Nanobody design against the DRBM domain of Clostridium acetobutylicum ribonuclease 3

The starting design is a 125-residue nanobody (VHH) that sits on the double-stranded RNA-binding (DRBM) domain of ribonuclease 3, gripping its C-terminal helix and the neighbouring surface with CDR2 and CDR3. All structures and outcomes here come from computation, and none from an assay.

Target sequence: DYKTRLQEILQSKGKTDIKYTLVRHEGPPHRRKFFVNLNFDNDVKSTGEGYTKKDAEQDAACKALKGLDN

Starting nanobody: EVQLVESGGGLVQPGGSLRLSCAASGVTSDNNKMGWFRQAPGKGREFVATHNDVFGIERTNYADSVKGRFTISRDNAGNSVYLQMNSLRAEDTAVYYCLFQPIFISVTGTGPPYWGQGTQVTVSS

Residues are numbered sequentially along each chain, not by an antibody scheme. In CDR2, Val54 rests on target Gly67 and Leu68, Phe55 lies against target Phe40, Lys45, Ala64 and Leu68, and Ile57 meets target Lys13, Lys15 and Leu68. Asn52 hydrogen-bonds to the backbone of target Asn70, and Arg59 to that of Asp69 and Asn70. In CDR3, Ile103 covers target Gly67 and Asn70, Ile105 meets Ser46 and Lys63, Thr108 meets Lys63 and Lys66, and Thr110 touches Asn70.

Each step applies one or two swaps to the working design, the best nanobody so far, and is judged against it.

Step 1, p.Ile57Val, is predicted to weaken binding. Valine still reaches target Lys13 and Leu68 but, being one carbon shorter, loses Lys15. That carbon probably helps cover the hydrocarbon stem of the lysine. Ile57 stays.

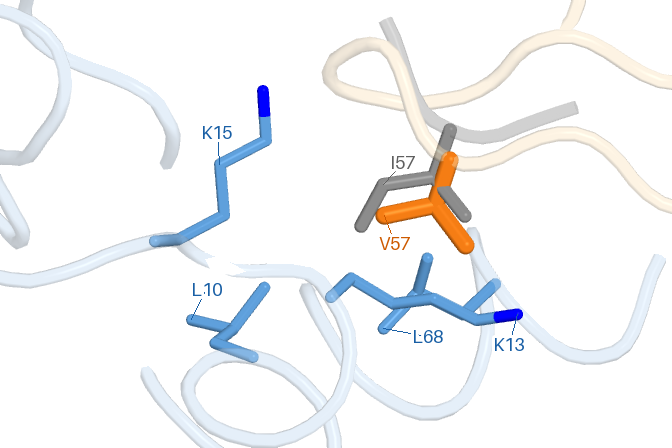
The p.Ile57Val swap, with the old side chain gray, the new one orange, and target Leu10, Lys13, Lys15 and Leu68 blue. The close-ups each come from a single predicted structure, whose polar contacts are dashed; the text counts only contacts that most of the models share.

With p.Ser106Gly/p.Gly109Pro in step 2, the modelled interaction gets stronger. In CDR3, Ser106 grazes target Thr47 and Lys63, whereas glycine grazes only Lys63. Pro109 has no consistent contact in place of glycine's faint one with target Asn70, and binder Thr108 leaves Lys63 and Lys66. Contacts therefore do not explain the gain. Proline may restrict the loop usefully, but this step cannot separate the swaps. Both enter the working design.

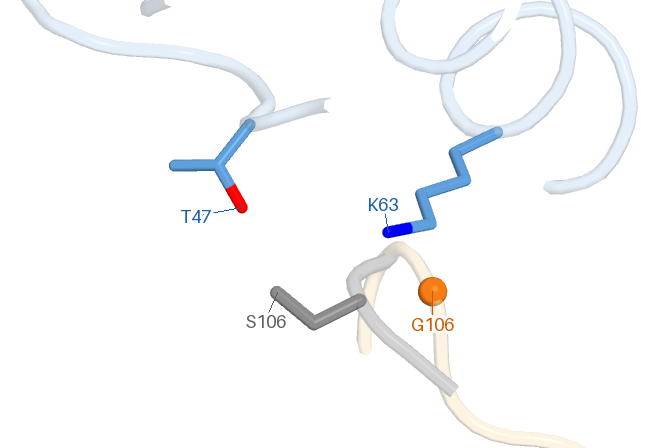
The p.Ser106Gly swap beside target Thr47 and Lys63.

Step 3 makes p.Val54Trp/p.Phe55Asp, and predicted binding weakens sharply. The complex can no longer be placed reliably. Tryptophan may be too large for valine's seat on target Gly67 and Leu68, while aspartate puts a charge where a ring lay against Phe40 and Ala64. Either could be responsible, and neither is kept.

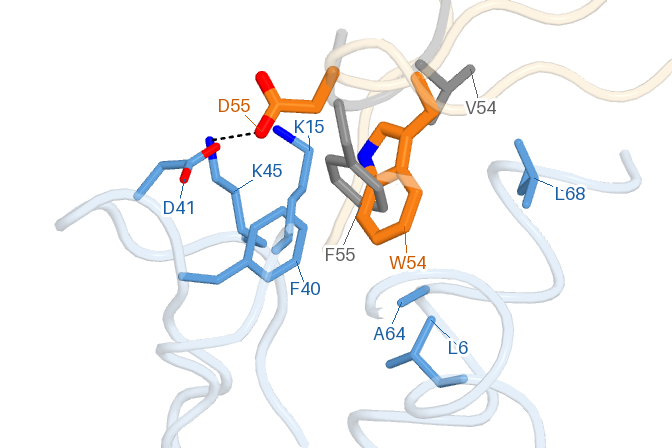
The p.Val54Trp/p.Phe55Asp swaps among target Phe40, Lys45, Ala64 and Leu68.

In step 4, p.Ile57Leu makes the modelled interaction much weaker. Leucine touches the same target residues, Lys13, Lys15 and Leu68, so the contacts give no explanation. Together with the valine result, this suggests that the site depends on both the length and the branching of isoleucine.

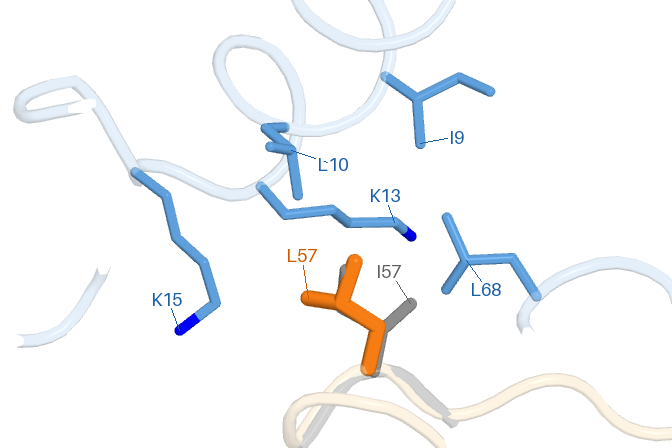
The p.Ile57Leu swap near target Lys13, Lys15 and Leu68.

Step 5, p.Phe55Leu/p.Ile57Val, is predicted to weaken binding greatly. Leu55 loses target Leu68, and Val57 again loses Lys15. The backbones of binder Gly56 and Glu58 gain hydrogen bonds to target Lys15 and Lys13, and binder Arg59 trades its backbone bonds to Asp69 and Asn70 for a salt bridge with Asp69. These new polar contacts apparently cannot make up for what is lost, and the pair is dropped.

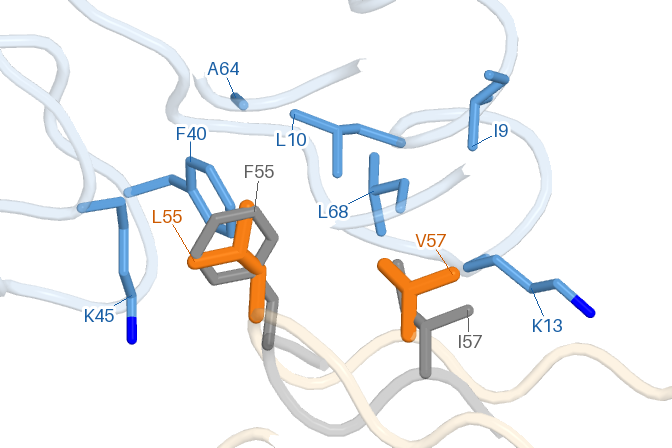
The p.Phe55Leu/p.Ile57Val swaps with target Lys13, Phe40, Lys45, Ala64 and Leu68.

For p.Ile57Leu/p.Gly106Pro in step 6, the modelled interaction is far weaker. No dependable binding arrangement emerges. Leu57 is already costly alone, so the effect of putting a rigid proline near target Lys63 remains uncertain.

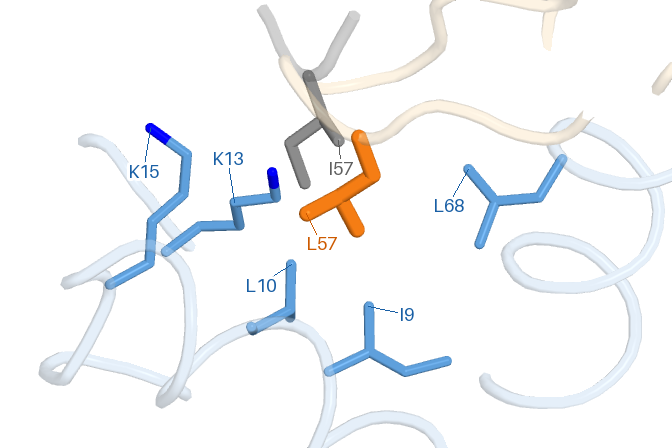
The p.Ile57Leu swap with target Ile9, Leu10, Lys13, Lys15 and Leu68.

Step 7 combines p.Phe55Leu/p.Gln101Arg and brings a large drop in predicted binding. Leu55 keeps all four of the ring's target partners, and binder position 101 has no regular contact before or after. As in step 5, binder Arg59 gives up backbone bonds for a salt bridge with target Asp69. Leucine may fill the site less well than a flat ring, though extra positive charge facing a lysine-rich target could also matter.

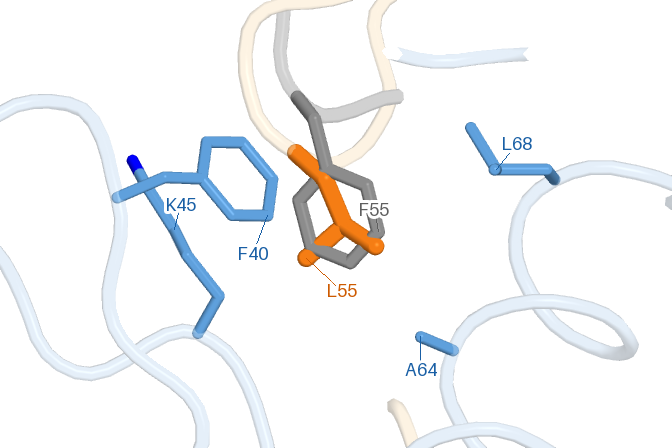
The p.Phe55Leu swap against target Phe40, Lys45, Ala64 and Leu68.

Step 8, p.Val54Ile/p.Ile105Gly, is predicted to weaken binding severely. The nanobody's position on the target becomes uncertain. Isoleucine adds a carbon beside target Gly67 and Leu68, while glycine removes the whole side chain that met Ser46 and Lys63. The removal is the more drastic change, but the pair cannot assign the loss.

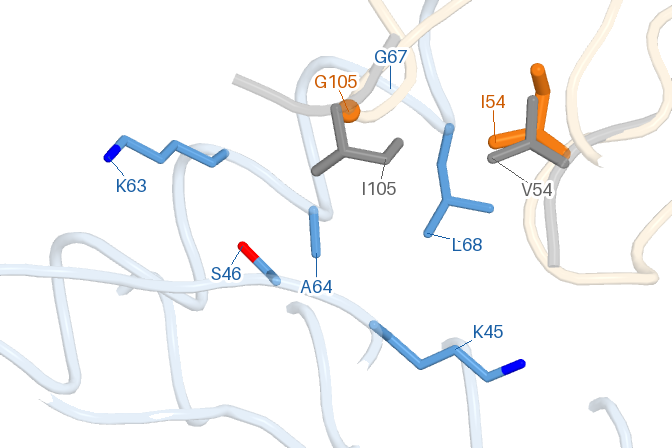
The p.Val54Ile/p.Ile105Gly swaps, laid onto the earlier design's pose, near target Ser46, Lys63, Gly67 and Leu68.

The swaps in step 9 are p.Arg59Gln/p.Ile105Ser, and the modelled interaction gets much weaker, with no trustworthy placement. In the working design, Arg59 hydrogen-bonds to the backbone of target Leu68, Asp69 and Asn70. Arginine suits the end of a helix, where carbonyl oxygens lack partners, and glutamine is shorter and uncharged. Ser105 meanwhile offers little nonpolar surface to target Lys63. Both swaps may contribute.

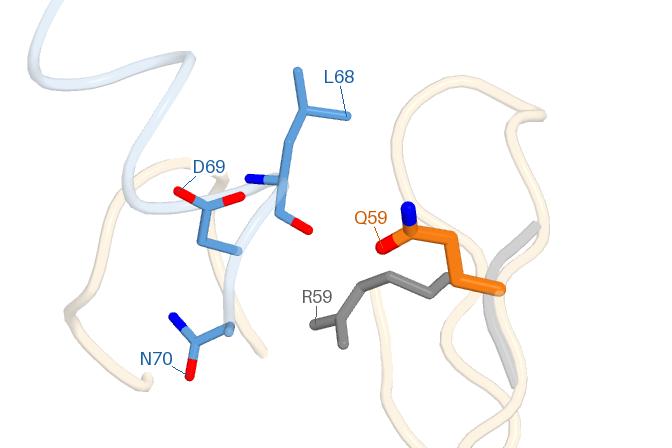
The p.Arg59Gln swap, laid onto the earlier design's pose, beside target Leu68, Asp69 and Asn70.

Step 10, p.Gly106Ser, is predicted to strengthen binding. The restored serine only brushes target Lys63 and Lys66, but its neighbours engage: binder Val107 settles on Lys63, Pro109 on Lys66, and Thr110 hydrogen-bonds to Asn70. Serine, being less flexible than glycine, may help the proline-containing loop hold this shape. This becomes the working design, and it points to Pro109 as the useful swap in step 2.

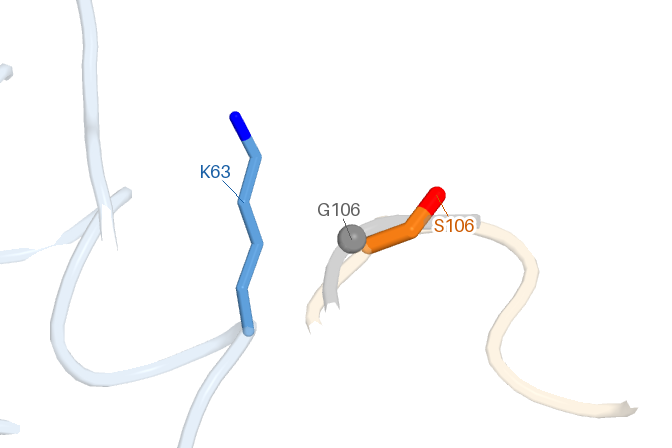
The p.Gly106Ser swap next to target Lys63.

With p.Pro109Ala in step 11, predicted binding weakens markedly. Alanine loses the contact with target Lys66, and three more go with it: binder Ile103 on Gly67, Val107 on Lys63, and the Thr110 bond to Asn70. Binder Thr108 returns to Lys63 and Lys66, as in the starting design. The proline ring seems to set the shape of the surrounding loop, and it stays.

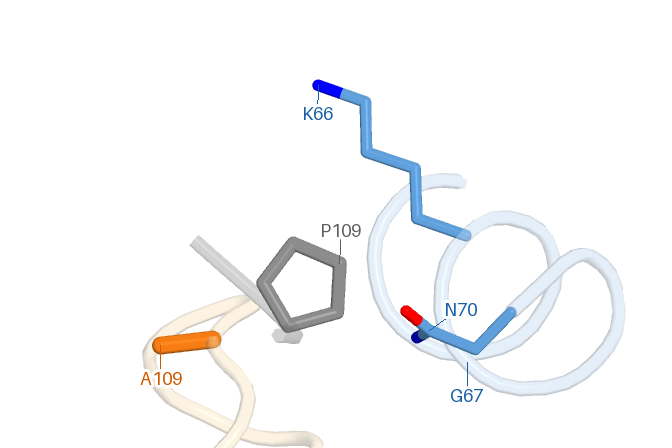
The p.Pro109Ala swap near target Lys66, Gly67 and Asn70.

Step 12, p.Pro109Thr, leaves the modelled interaction far weaker. Threonine also fails to hold target Lys66, and the same contacts are lost and gained as with alanine. A branched side chain apparently cannot replace proline's constraint on the backbone.

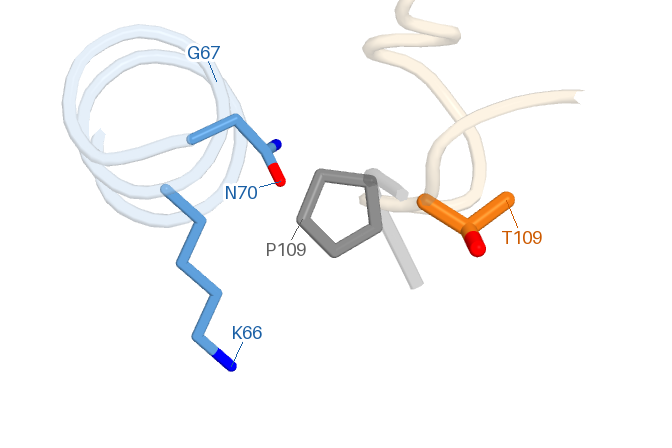
The p.Pro109Thr swap with target Lys66, Gly67 and Asn70.

In step 13, p.Arg59Val/p.Phe104Arg is predicted to weaken binding. Valine has no side-chain donors and gives up arginine's bonds to the backbone of target Leu68, Asp69 and Asn70. Arg104 loses phenylalanine's marginal contact with target Gly67. The missing bonds are the likelier cause, although neither swap is tested alone. Both are discarded.

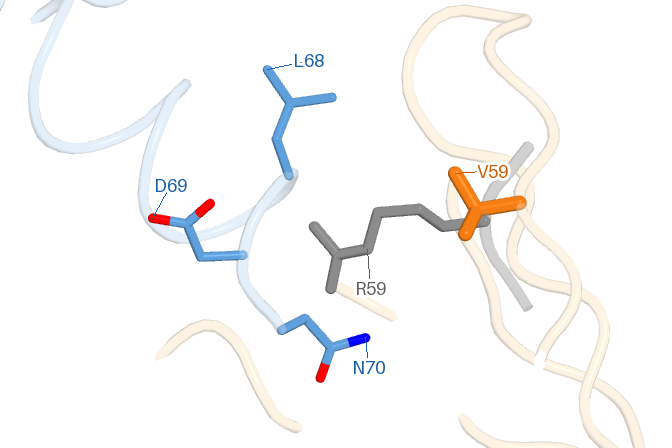
The p.Arg59Val swap facing target Leu68, Asp69 and Asn70.

Step 14 makes p.Ile105Gly alone, and the modelled interaction gets drastically weaker. No reliable complex is predicted, so this swap could account for step 8 by itself. Ile105 probably anchors CDR3 against target Ser46 and Lys63, and glycine may also loosen the loop.

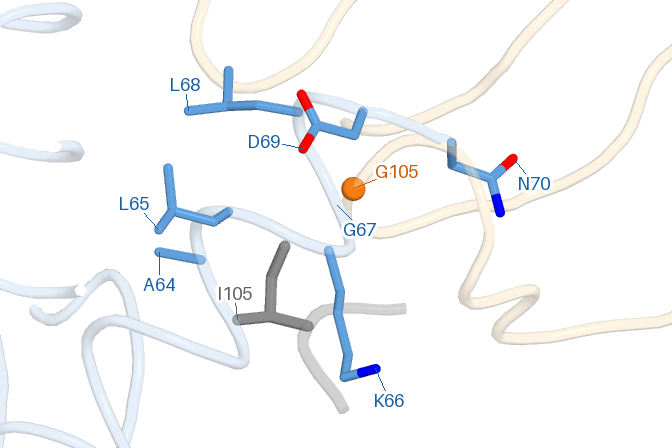
The p.Ile105Gly swap, laid onto the earlier design's pose, with target residues Ala64 through Asn70.

For step 15, p.Phe55Leu/p.Thr110Gly, predicted binding falls steeply. Leu55 retains its four target partners, but Gly110 loses the hydrogen bond to target Asn70. Binder Ile57 leaves Lys15, and Ile105 and Val107 leave Lys63. New contacts, from binder Ile105 to Gly67 and Ser106 to Thr47, do not compensate. Both loops appear to shift, and the cost cannot be divided between the swaps.

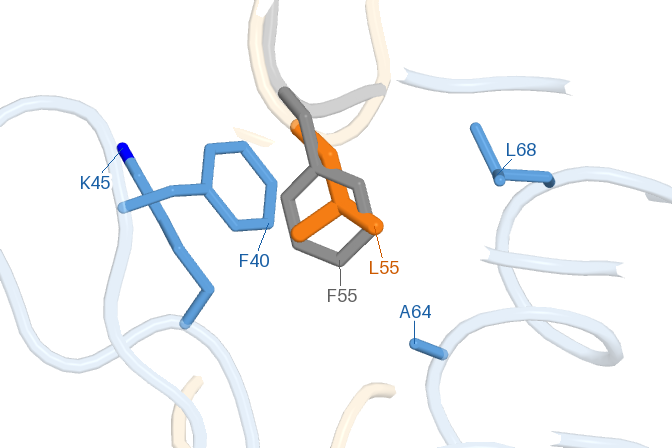
The p.Phe55Leu swap amid target Phe40, Lys45, Ala64 and Leu68.

Step 16, p.Ile103Leu, is predicted to weaken binding substantially. Leucine keeps target Asn70 but loses Gly67. Binder Val107 and Pro109 also come off their lysines, and Arg59 loses its bond to the Asn70 backbone. A glycine leaves a flat spot on a helix, and isoleucine's branch close to the backbone may fit it better. Ile103 remains.

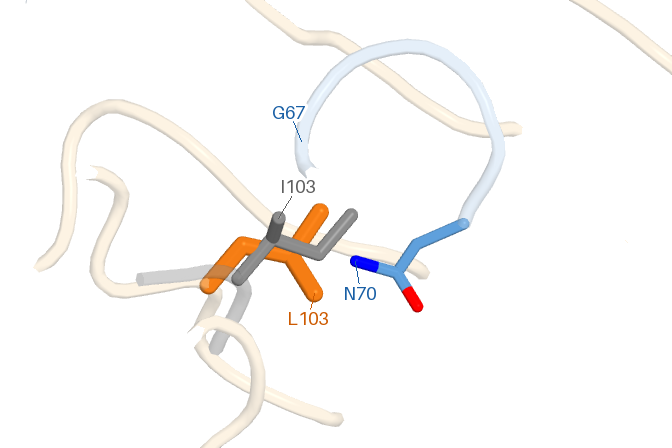
The p.Ile103Leu swap over target Gly67 and Asn70.

After p.Pro109Met in step 17, the modelled interaction is much weaker. Methionine does not hold target Lys66, and binder Ile103, Val107 and Thr110 lose the same contacts as with alanine. Binder Thr108 takes up Lys66, and hydrogen bonds appear from the Phe55 backbone to target Lys15 and from Ser106 to Thr47. Hydrophobic bulk seems no substitute for the ring.

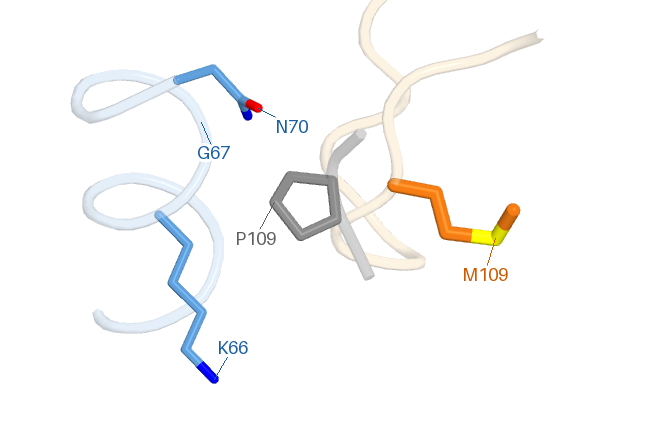
The p.Pro109Met swap beside target Lys66, Gly67 and Asn70.

Step 18, p.Asp30Asn/p.Ile105Val, is predicted to weaken binding. Binder position 30, in CDR1, stays clear of the target, and Val105 still meets target Ser46 and Lys63. Unchanged contacts leave the loss unexplained, though a smaller anchor or the removed negative charge could contribute. The pair is not kept.

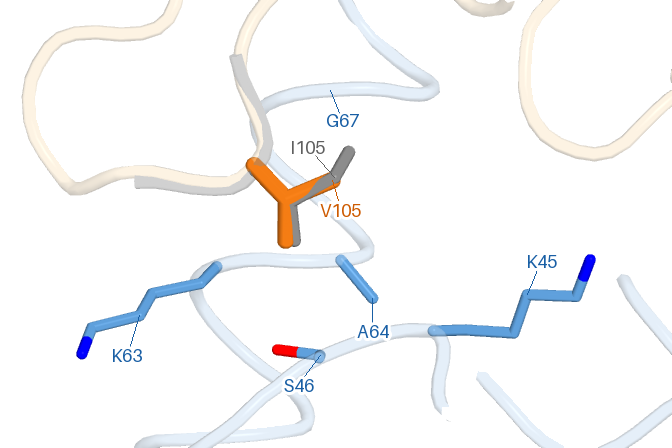
The p.Ile105Val swap near target Lys45, Ser46, Lys63, Ala64 and Gly67.

In step 19, p.Arg59Lys/p.Pro109Arg makes the modelled interaction far weaker. Lysine keeps the charge but bonds only to the backbone of target Asp69, where arginine's broader group reaches three residues. Arg109 loses target Lys66, and binder Ile103, Val107 and Thr110 lose contacts as before. Binder Ser106 gains bonds to target Thr47 and Lys63, and Thr108 touches Lys63. Since every other proline replacement is costly alone, the share due to Lys59 is unclear.

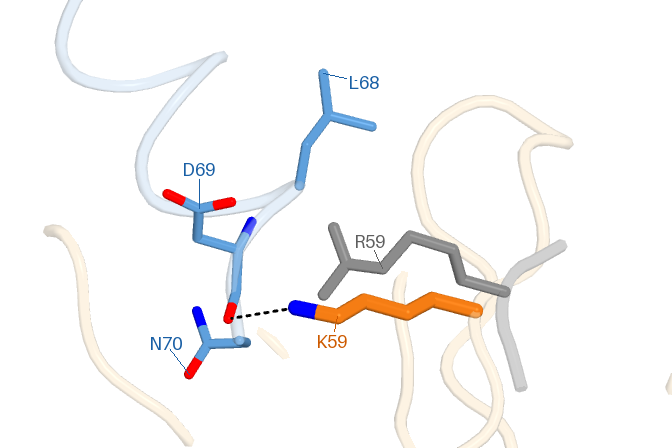
The p.Arg59Lys swap with target Leu68, Asp69 and Asn70.

The best design overall is the working design from step 10: EVQLVESGGGLVQPGGSLRLSCAASGVTSDNNKMGWFRQAPGKGREFVATHNDVFGIERTNYADSVKGRFTISRDNAGNSVYLQMNSLRAEDTAVYYCLFQPIFISVTPTGPPYWGQGTQVTVSS

It differs from the start only by p.Gly109Pro, yet is predicted to bind much more strongly. Confidence in its modelled interface is moderate.

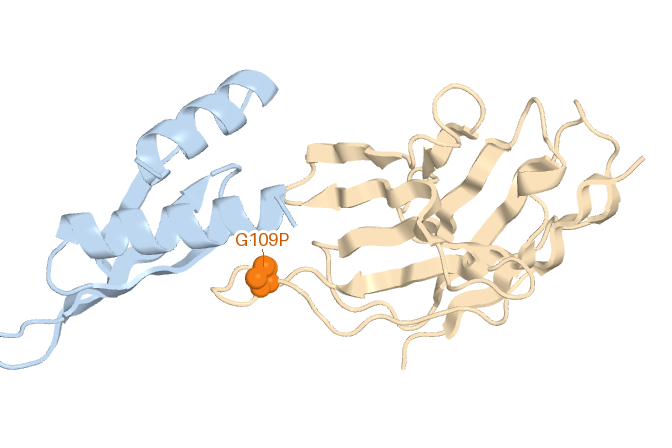
The whole final complex, with the target pale blue, the binder pale orange and the side chain that differs from the start as orange spheres.

Against this target, the predictions favor closely fitted nonpolar side chains around the C-terminal helix and hydrogen bonds at its end. The clearest preferences in the binder are isoleucine at 57 against target Lys13, Lys15 and Leu68, isoleucine at 103 over Gly67, a sizeable hydrophobic residue such as isoleucine at 105 against Ser46 and Lys63, and proline at 109 against Lys66. With that proline, serine is preferred to glycine at 106, and binder Val107 meets target Lys63.

Binder Val54 and Phe55 around target Leu68, Arg59 at the helix end and Thr110 on Asn70 also look worth keeping, although they are changed only alongside other swaps. Binder Asn52, which bonds to the Asn70 backbone, is untested. The predictions argue against trimming the hydrophobic anchors, treating leucine as equivalent to isoleucine, replacing Pro109, or accepting new polar contacts at the expense of existing packing.